# Editing a nanobody against a Bacillaceae glutaredoxin family protein

The target was a glutaredoxin family protein from Bacillaceae: MLLLYTIEGCSQCHKVKGRLNSLSLPFIERNILKHKSLAAELQAINGEVVIPALRADNKIFTGCQLNKILKDENVHELHLYVDGC

The starting nanobody, numbered sequentially along its chain, was: QVQLVEYGGGSVQAGGYLRLSCVASGSGFTLHWTGWYRQAPGKERELVASINSRGRTEYADSVKGRFTISRDNAKNTVYLQMNSLKPEDTAVYYCAAIVRGEQYYLYWGQGTQVTVSS

Backbone model:
């Protein structure tokens, strides 16, 4: 199951949601401003709180890594670490 | 990096008022969203008031009509005016901010104690 960490008024979050929907990938949206434990969770796993963040199992994808995975349509490999942007 | 520092906490009698401020410092950032949370002993941290980049505010039901959040963008400062204070408002108050850089980043202040005695 995919978890998408979002905030209100985030245009990048909207784009990611649109892409996930176009790929027919089900996800649960988690607004970190409404659920304070989610920010702590991201901090623990990722070392910082960066939004949007997509979680697949124990891996977090943010920034260009997230864009690269979703742009390249290799969504079945979301559990793979993609370094170098 | 952005640093948030809270000011204005203290002790006051019920029915009194306090004004908290949160000053954001650093370079190369834009405040997207700011808010005040509070945490009383033995309780979970709760969102009290927030203001987004367009000036829209939201409040917890327990403080509506008594607290007002505002922002001074020139000073990168967010305020919480707390009127008609009750003992139930006693908590550590934390400033939080979402900062827009390449991505959106969340920062917290260290917190300031507010104590309201009967």
């Amino acid at each position: 199951m995919l978890l998408l960490y979002t905030i209100e008024g985030c245009s990048q979050c909207h784009k990611v949601k649109g892409r996930l929907n176009s790929l027919s990938l089900p996800f649960i949206e988690r607004n970190i401003l409404k659920h304070k434990s989610l920010a702590a969770e991201l901090q623990a796993i990722n070392g910082e709180v960066v939004i949007p963040a997509l979680r697949a199992d124990n891996k977090i994808f943010t920034g260009c890594q997230l864009n690269k995975i979703l742009k390249d349509e290799n969504v079945h490999e979301l559990h793979l670490y993609v370094d170098g942007c | 990096q952005v640093q948030l520092v809270e000011y204005g906490g203290g002790s006051v009698q019920a029915g009194g008022y306090l004004r908290l401020s949160c000053v954001a410092s650093g370079s190369g950032f834009t405040l997207h969203w700011t808010g005040w949370y509070r945490q009383a002993p033995g309780k979970e941290r709760e969102l009290v008031a927030s203001i987004n980049s367009r000036g829209r505010t939201e409040y917890a039901d327990s403080v509506k009509g008594r607290f007002t959040i505002s922002r001074d963008n020139a000073k990168n400062t967010v305020y919480l005016q707390m009127n008609s204070l009750k003992p139930e408002d006693t908590a550590v108050y934390y400033c939080a901010a979402i900062v827009r850089g390449e991505q959106y980043y969340l920062y917290w202040g260290q917190g300031t104690q507010v104590t309201v005695s009967s």

All structures were computer models of the target with its binder, and all binding outcomes were predicted from them rather than measured.

Round 1. Q103D underperformed the starting design, the first baseline, in silico. In the binder's CDR3 loop, Q103 had rested against target V50 and G63, but the aspartate variant could not be placed reliably on the target. A negative charge may have been poorly suited to this uncharged patch.

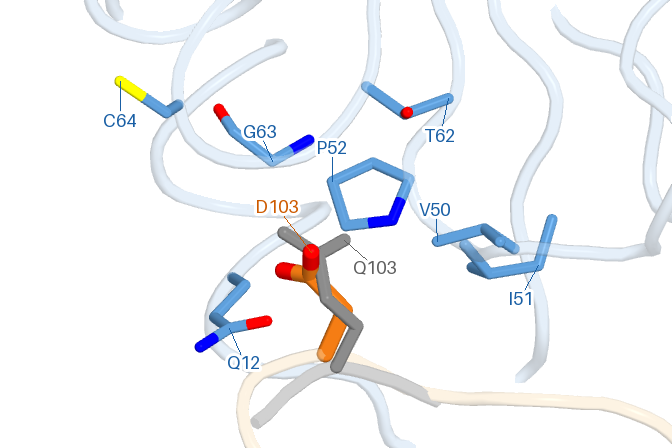
Q103D near target V50 and G63, with the old side chain in gray, the new one in orange and target residues in blue. Throughout, dashed lines are the polar contacts of just the one model drawn; a bond that most other predictions lack is treated as absent in the text.

Round 2. Y105W ranked lower than the baseline. Y105, also in CDR3, had lain against V50 on a target strand, and with tryptophan the model found no dependable binding arrangement. The edit kept an aromatic side chain but enlarged it, so the broader double ring may have been hard to accommodate.

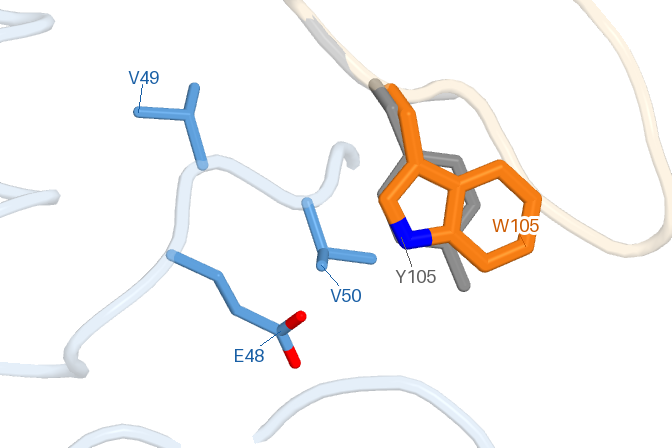
Y105W with target E48, V49 and V50.

Round 3. I98V + L106V was predicted to be damaging. In the baseline's CDR3, I98 touched target I7 and L33, while L106 met target V49 through both side-chain packing and a backbone hydrogen bond. The variant's position on the target was uncertain. Each valine removed a carbon and plausibly reduced nonpolar contact, although their separate effects were unknown.

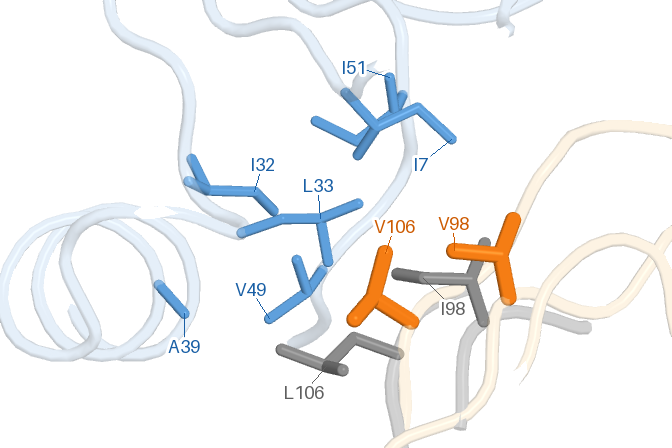
I98V + L106V among target I7, L33, A39 and V49.

Round 4. Y105L + L106Y came out behind in the prediction. The original residues had covered target V50 and V49, respectively, and exchanging them left no convincing model of the complex. The loop's composition was unchanged, which suggested that the placement of each side chain mattered, but neither edit could be singled out.

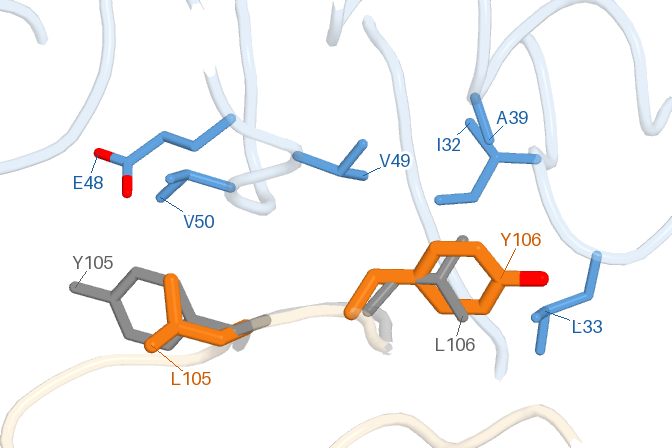
Y105L + L106Y laid onto the baseline's pose, near target V49 and V50.

Round 5. With Y104F + Y105W, the binder was predicted to bind more weakly. CDR3 residue Y104 had nestled against target I7, C10 and I51 and shared a backbone hydrogen bond with I51, while Y105 covered target V50. The variant did not settle into a clear orientation. Because Y105W had already ranked lower alone, the result revealed little about removing the hydroxyl of Y104.

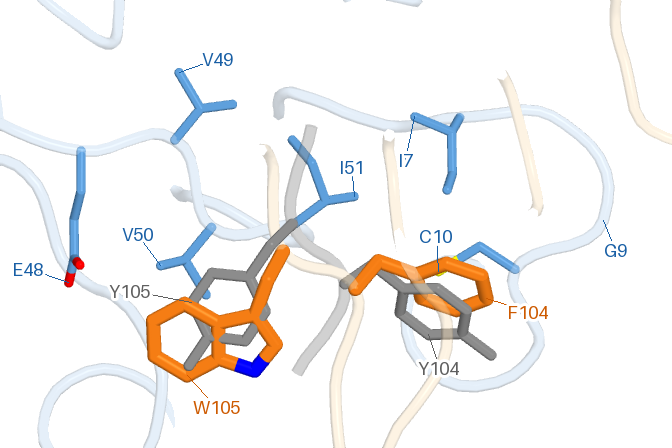
Y104F + Y105W with target I7, C10, V50 and I51.

Round 6. L106Y alone probably ranked lower than the baseline. Leucine's packing and backbone hydrogen bond with target V49 could not be confirmed for tyrosine, since the modeled complex was unreliable. A rigid ring with a polar tip may have fitted this nonpolar site less well than an aliphatic chain, and may also have contributed to the result of round 4.

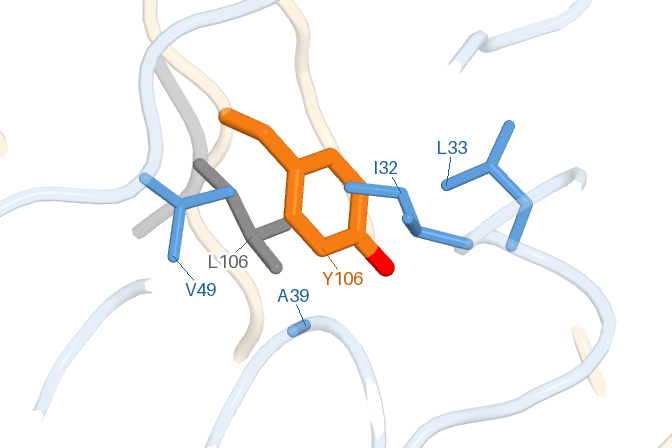
L106Y beside target I32, L33, A39 and V49.

Round 7. I98F was predicted to be tolerated, ranking about level with the baseline. Phenylalanine kept the isoleucine's contacts with target I7 and L33 and also reached target I32, V49 and I51. This hydrophobic patch apparently had room for a ring, yet the wider contact brought no clear gain, for reasons the model did not reveal. I98 was retained.

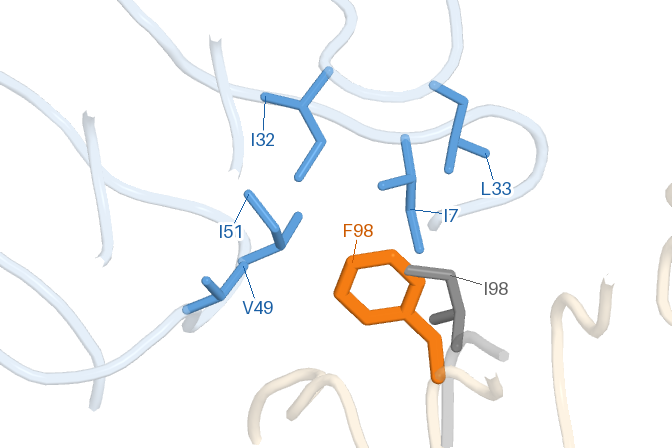
I98F with target I7, I32, L33, V49 and I51.

Round 8. Y104V underperformed in silico. Tyrosine had spanned target I7, C10 and I51, whereas the valine variant had no trustworthy placement. Valine was hydrophobic but much smaller, and probably could not cover the same surface. Its backbone could in principle still have bonded to target I51, which pointed to a role for the tyrosine side chain itself.

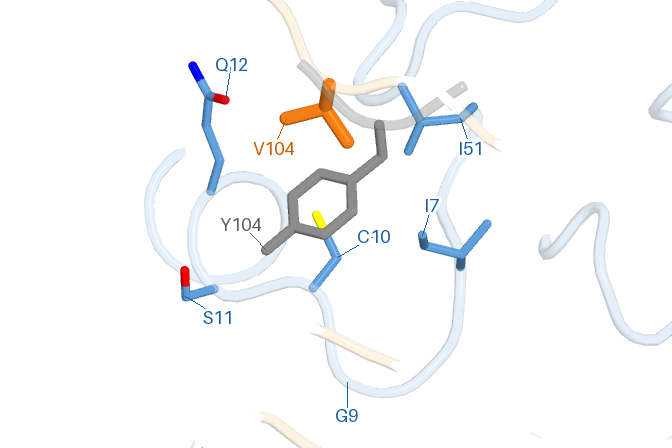
Y104V near target I7, G9, C10 and I51.

Round 9. The prediction put Y104Q behind the baseline. How this variant sat on the target remained unresolved. Glutamine offered more reach than valine and could form hydrogen bonds, but it lacked the flat face that tyrosine had presented to target I7, C10 and I51. Together, the two edits suggested that neither a small nonpolar group nor a flexible polar one could replace that ring.

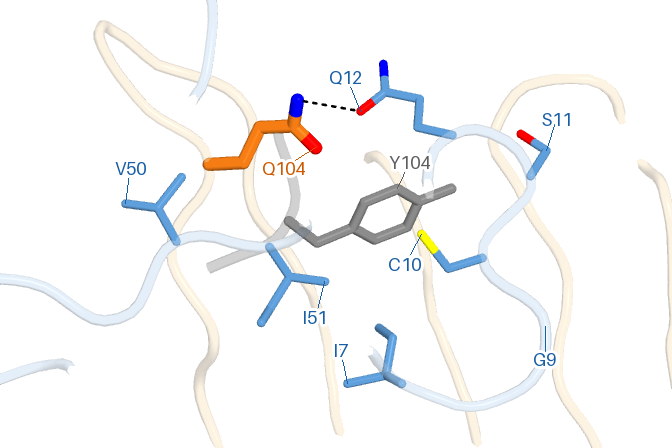
Y104Q near target I7, C10, V50 and I51.

Round 10. I98K + Y104H ranked lower. Both original residues had touched target I7, with I98 also meeting target L33 and Y104 meeting target C10 and I51. No credible docking emerged for the variant. Lysine brought a charge to a hydrophobic patch and histidine offered a smaller, more polar ring, so either edit, or both, could have been responsible.

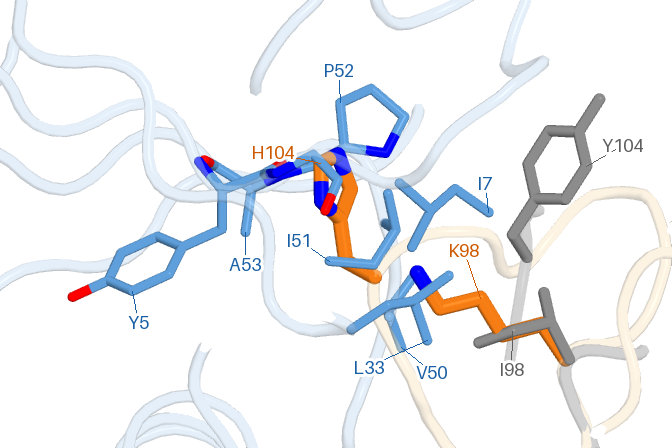
I98K + Y104H laid onto the baseline's pose, near target I7, L33 and I51.

Round 11. H32S was predicted to be damaging. H32, in the binder's CDR1 loop, had hydrogen-bonded to the backbone of target E8 and leaned on target G9. With serine, the model could not position the binder with confidence. Serine could also form hydrogen bonds, but it was probably too short to reach this target loop and had no ring to lay against the glycine.

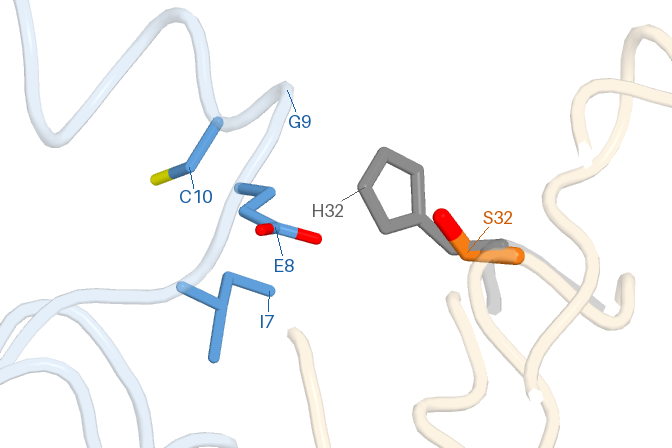
H32S laid onto the baseline's pose, beside target I7, E8, G9 and C10.

Round 12. Y105S was predicted to bind more weakly than the baseline. Tyrosine's contact with target V50 gave way to an ill-defined complex, perhaps because serine had too little carbon surface to cover the valine. Taken with round 2, this suggested that the position needed some reach without excessive bulk.

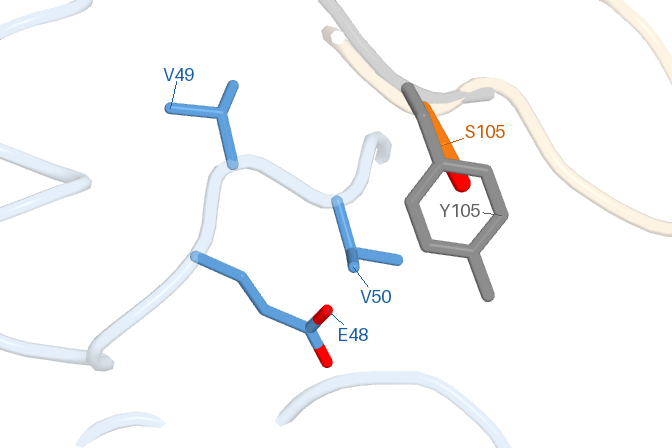
Y105S with target E48, V49 and V50.

Round 13. H32R + Y104I came out behind in the prediction. The edits replaced both the histidine at target E8 and G9 and the tyrosine at target I7, C10 and I51, and the resulting binding geometry was uncertain. Isoleucine may have shared valine's shortcomings at position 104, but arginine was never tried alone, so the loss could not be apportioned.

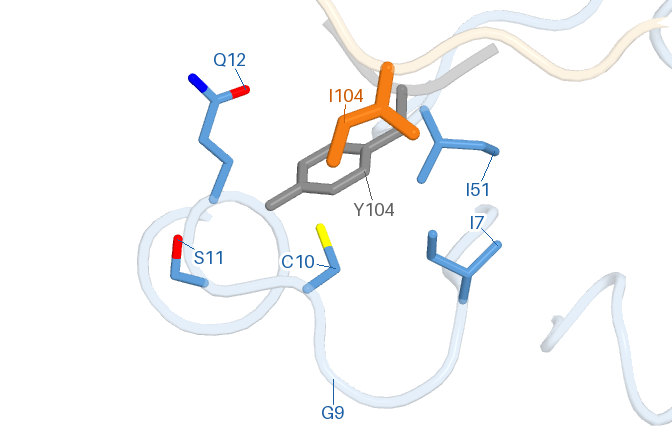
Y104I near target I7, G9, C10 and I51.

Round 14. R56N outperformed the baseline in silico. Neither the arginine nor the asparagine at this CDR2 position made lasting contact with the target. The edit removed a positive charge and might have acted indirectly, but the contacts did not explain the gain. R56N was carried into the new baseline.

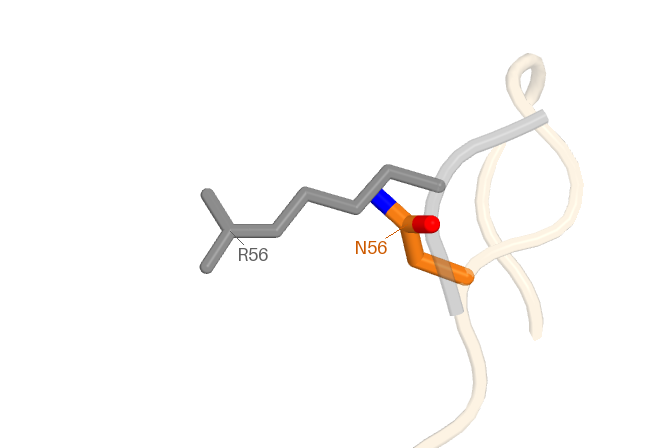
R56N, with no target residue close enough to be drawn.

Round 15. L106M ranked far higher than the R56N baseline. Methionine preserved the packing and backbone hydrogen bond with target V49 and also reached A39 on a target helix. Binder framework residue Y37 came into contact with A39 as well. The longer, flexible, unbranched side chain probably bridged strand and helix in a way that leucine, valine and tyrosine could not. L106M joined R56N in the baseline.

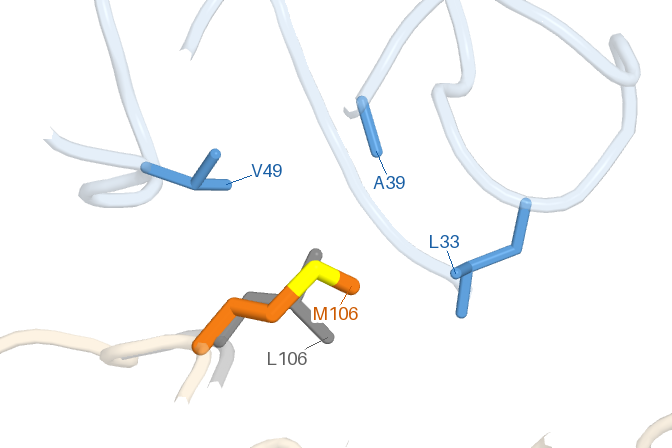
L106M with target L33, A39 and V49.

Round 16. Q103N + Y105K was predicted to be advantageous, and both edits were kept. N103 still touched target V50 but no longer reached target G63. K105 maintained the packing on V50 and added a salt bridge to target E48. In the framework, binder R45 gained contact with target A40, binder Y37 lost its contact with target A39, and binder E44 came near the like-charged target E41. Lysine plausibly covered the valine with its carbon chain while pairing with the glutamate at its tip, and asparagine avoided the charge of the earlier aspartate. Neither edit was tried alone, so the gain belonged to the pair.

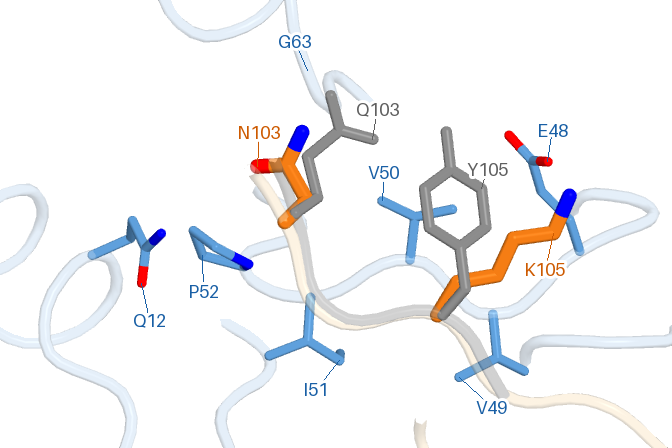
Q103N + Y105K with target E48, V50 and G63.

The best design carried R56N + Q103N + Y105K + L106M. It ranked far higher than the starting nanobody in the prediction, and its interface was modeled with confidence.

Its sequence was: QVQLVEYGGGSVQAGGYLRLSCVASGSGFTLHWTGWYRQAPGKERELVASINSRGNTEYADSVKGRFTISRDNAKNTVYLQMNSLKPEDTAVYYCAAIVRGENYKMYWGQGTQVTVSS

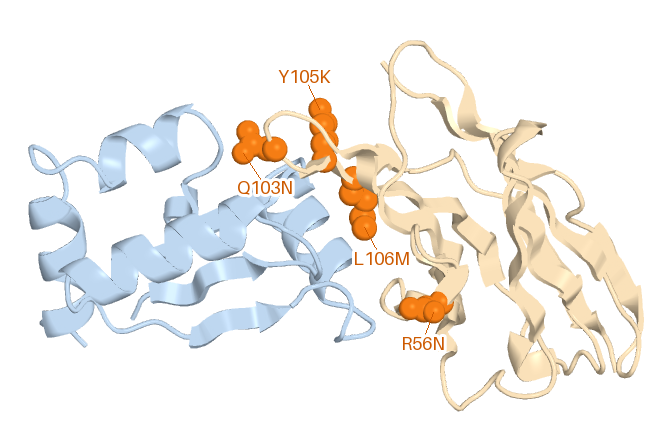
The final complex, with the target in pale blue, the binder in pale orange and the side chains that differ from the start as orange spheres.

The predictions favored a binder whose CDR3 followed the target's V49 to I51 strand, held by backbone hydrogen bonds from positions 104 and 106. Tyrosine was preferred at 104, where in the final model it packed against target I7 and C10 and hydrogen-bonded to the backbone of target G9. Position 106 did best with flexible, nonpolar methionine, reaching target V49 and A39. Position 98 accepted isoleucine or phenylalanine against target I7 and L33, and histidine suited position 32 beside target E8 and G9. Neutral asparagine at 103 and lysine at 105 were favored as a pair, covering target V50 and meeting the charge of target E48. Asparagine was also preferred to arginine at 56, without evident contact.

Unedited residues completed the final modeled interface. Binder W33 rested on target L33, binder E46 and E58 formed salt bridges with target K36 and K34, respectively, and binder W108 lay against target A39 and A40 while hydrogen-bonding to target Q43. Their individual importance was untested.

The predictions argued against serine at binder position 32, aspartate at 103, valine or glutamine at 104, tryptophan or serine at 105, and probably tyrosine at 106. Valine or lysine at 98 was disfavored only in combination with other edits. Overall, they favored keeping the rings at 32 and 104 and matching the shape and charge of the neighboring CDR3 side chains to the target strand and its surroundings.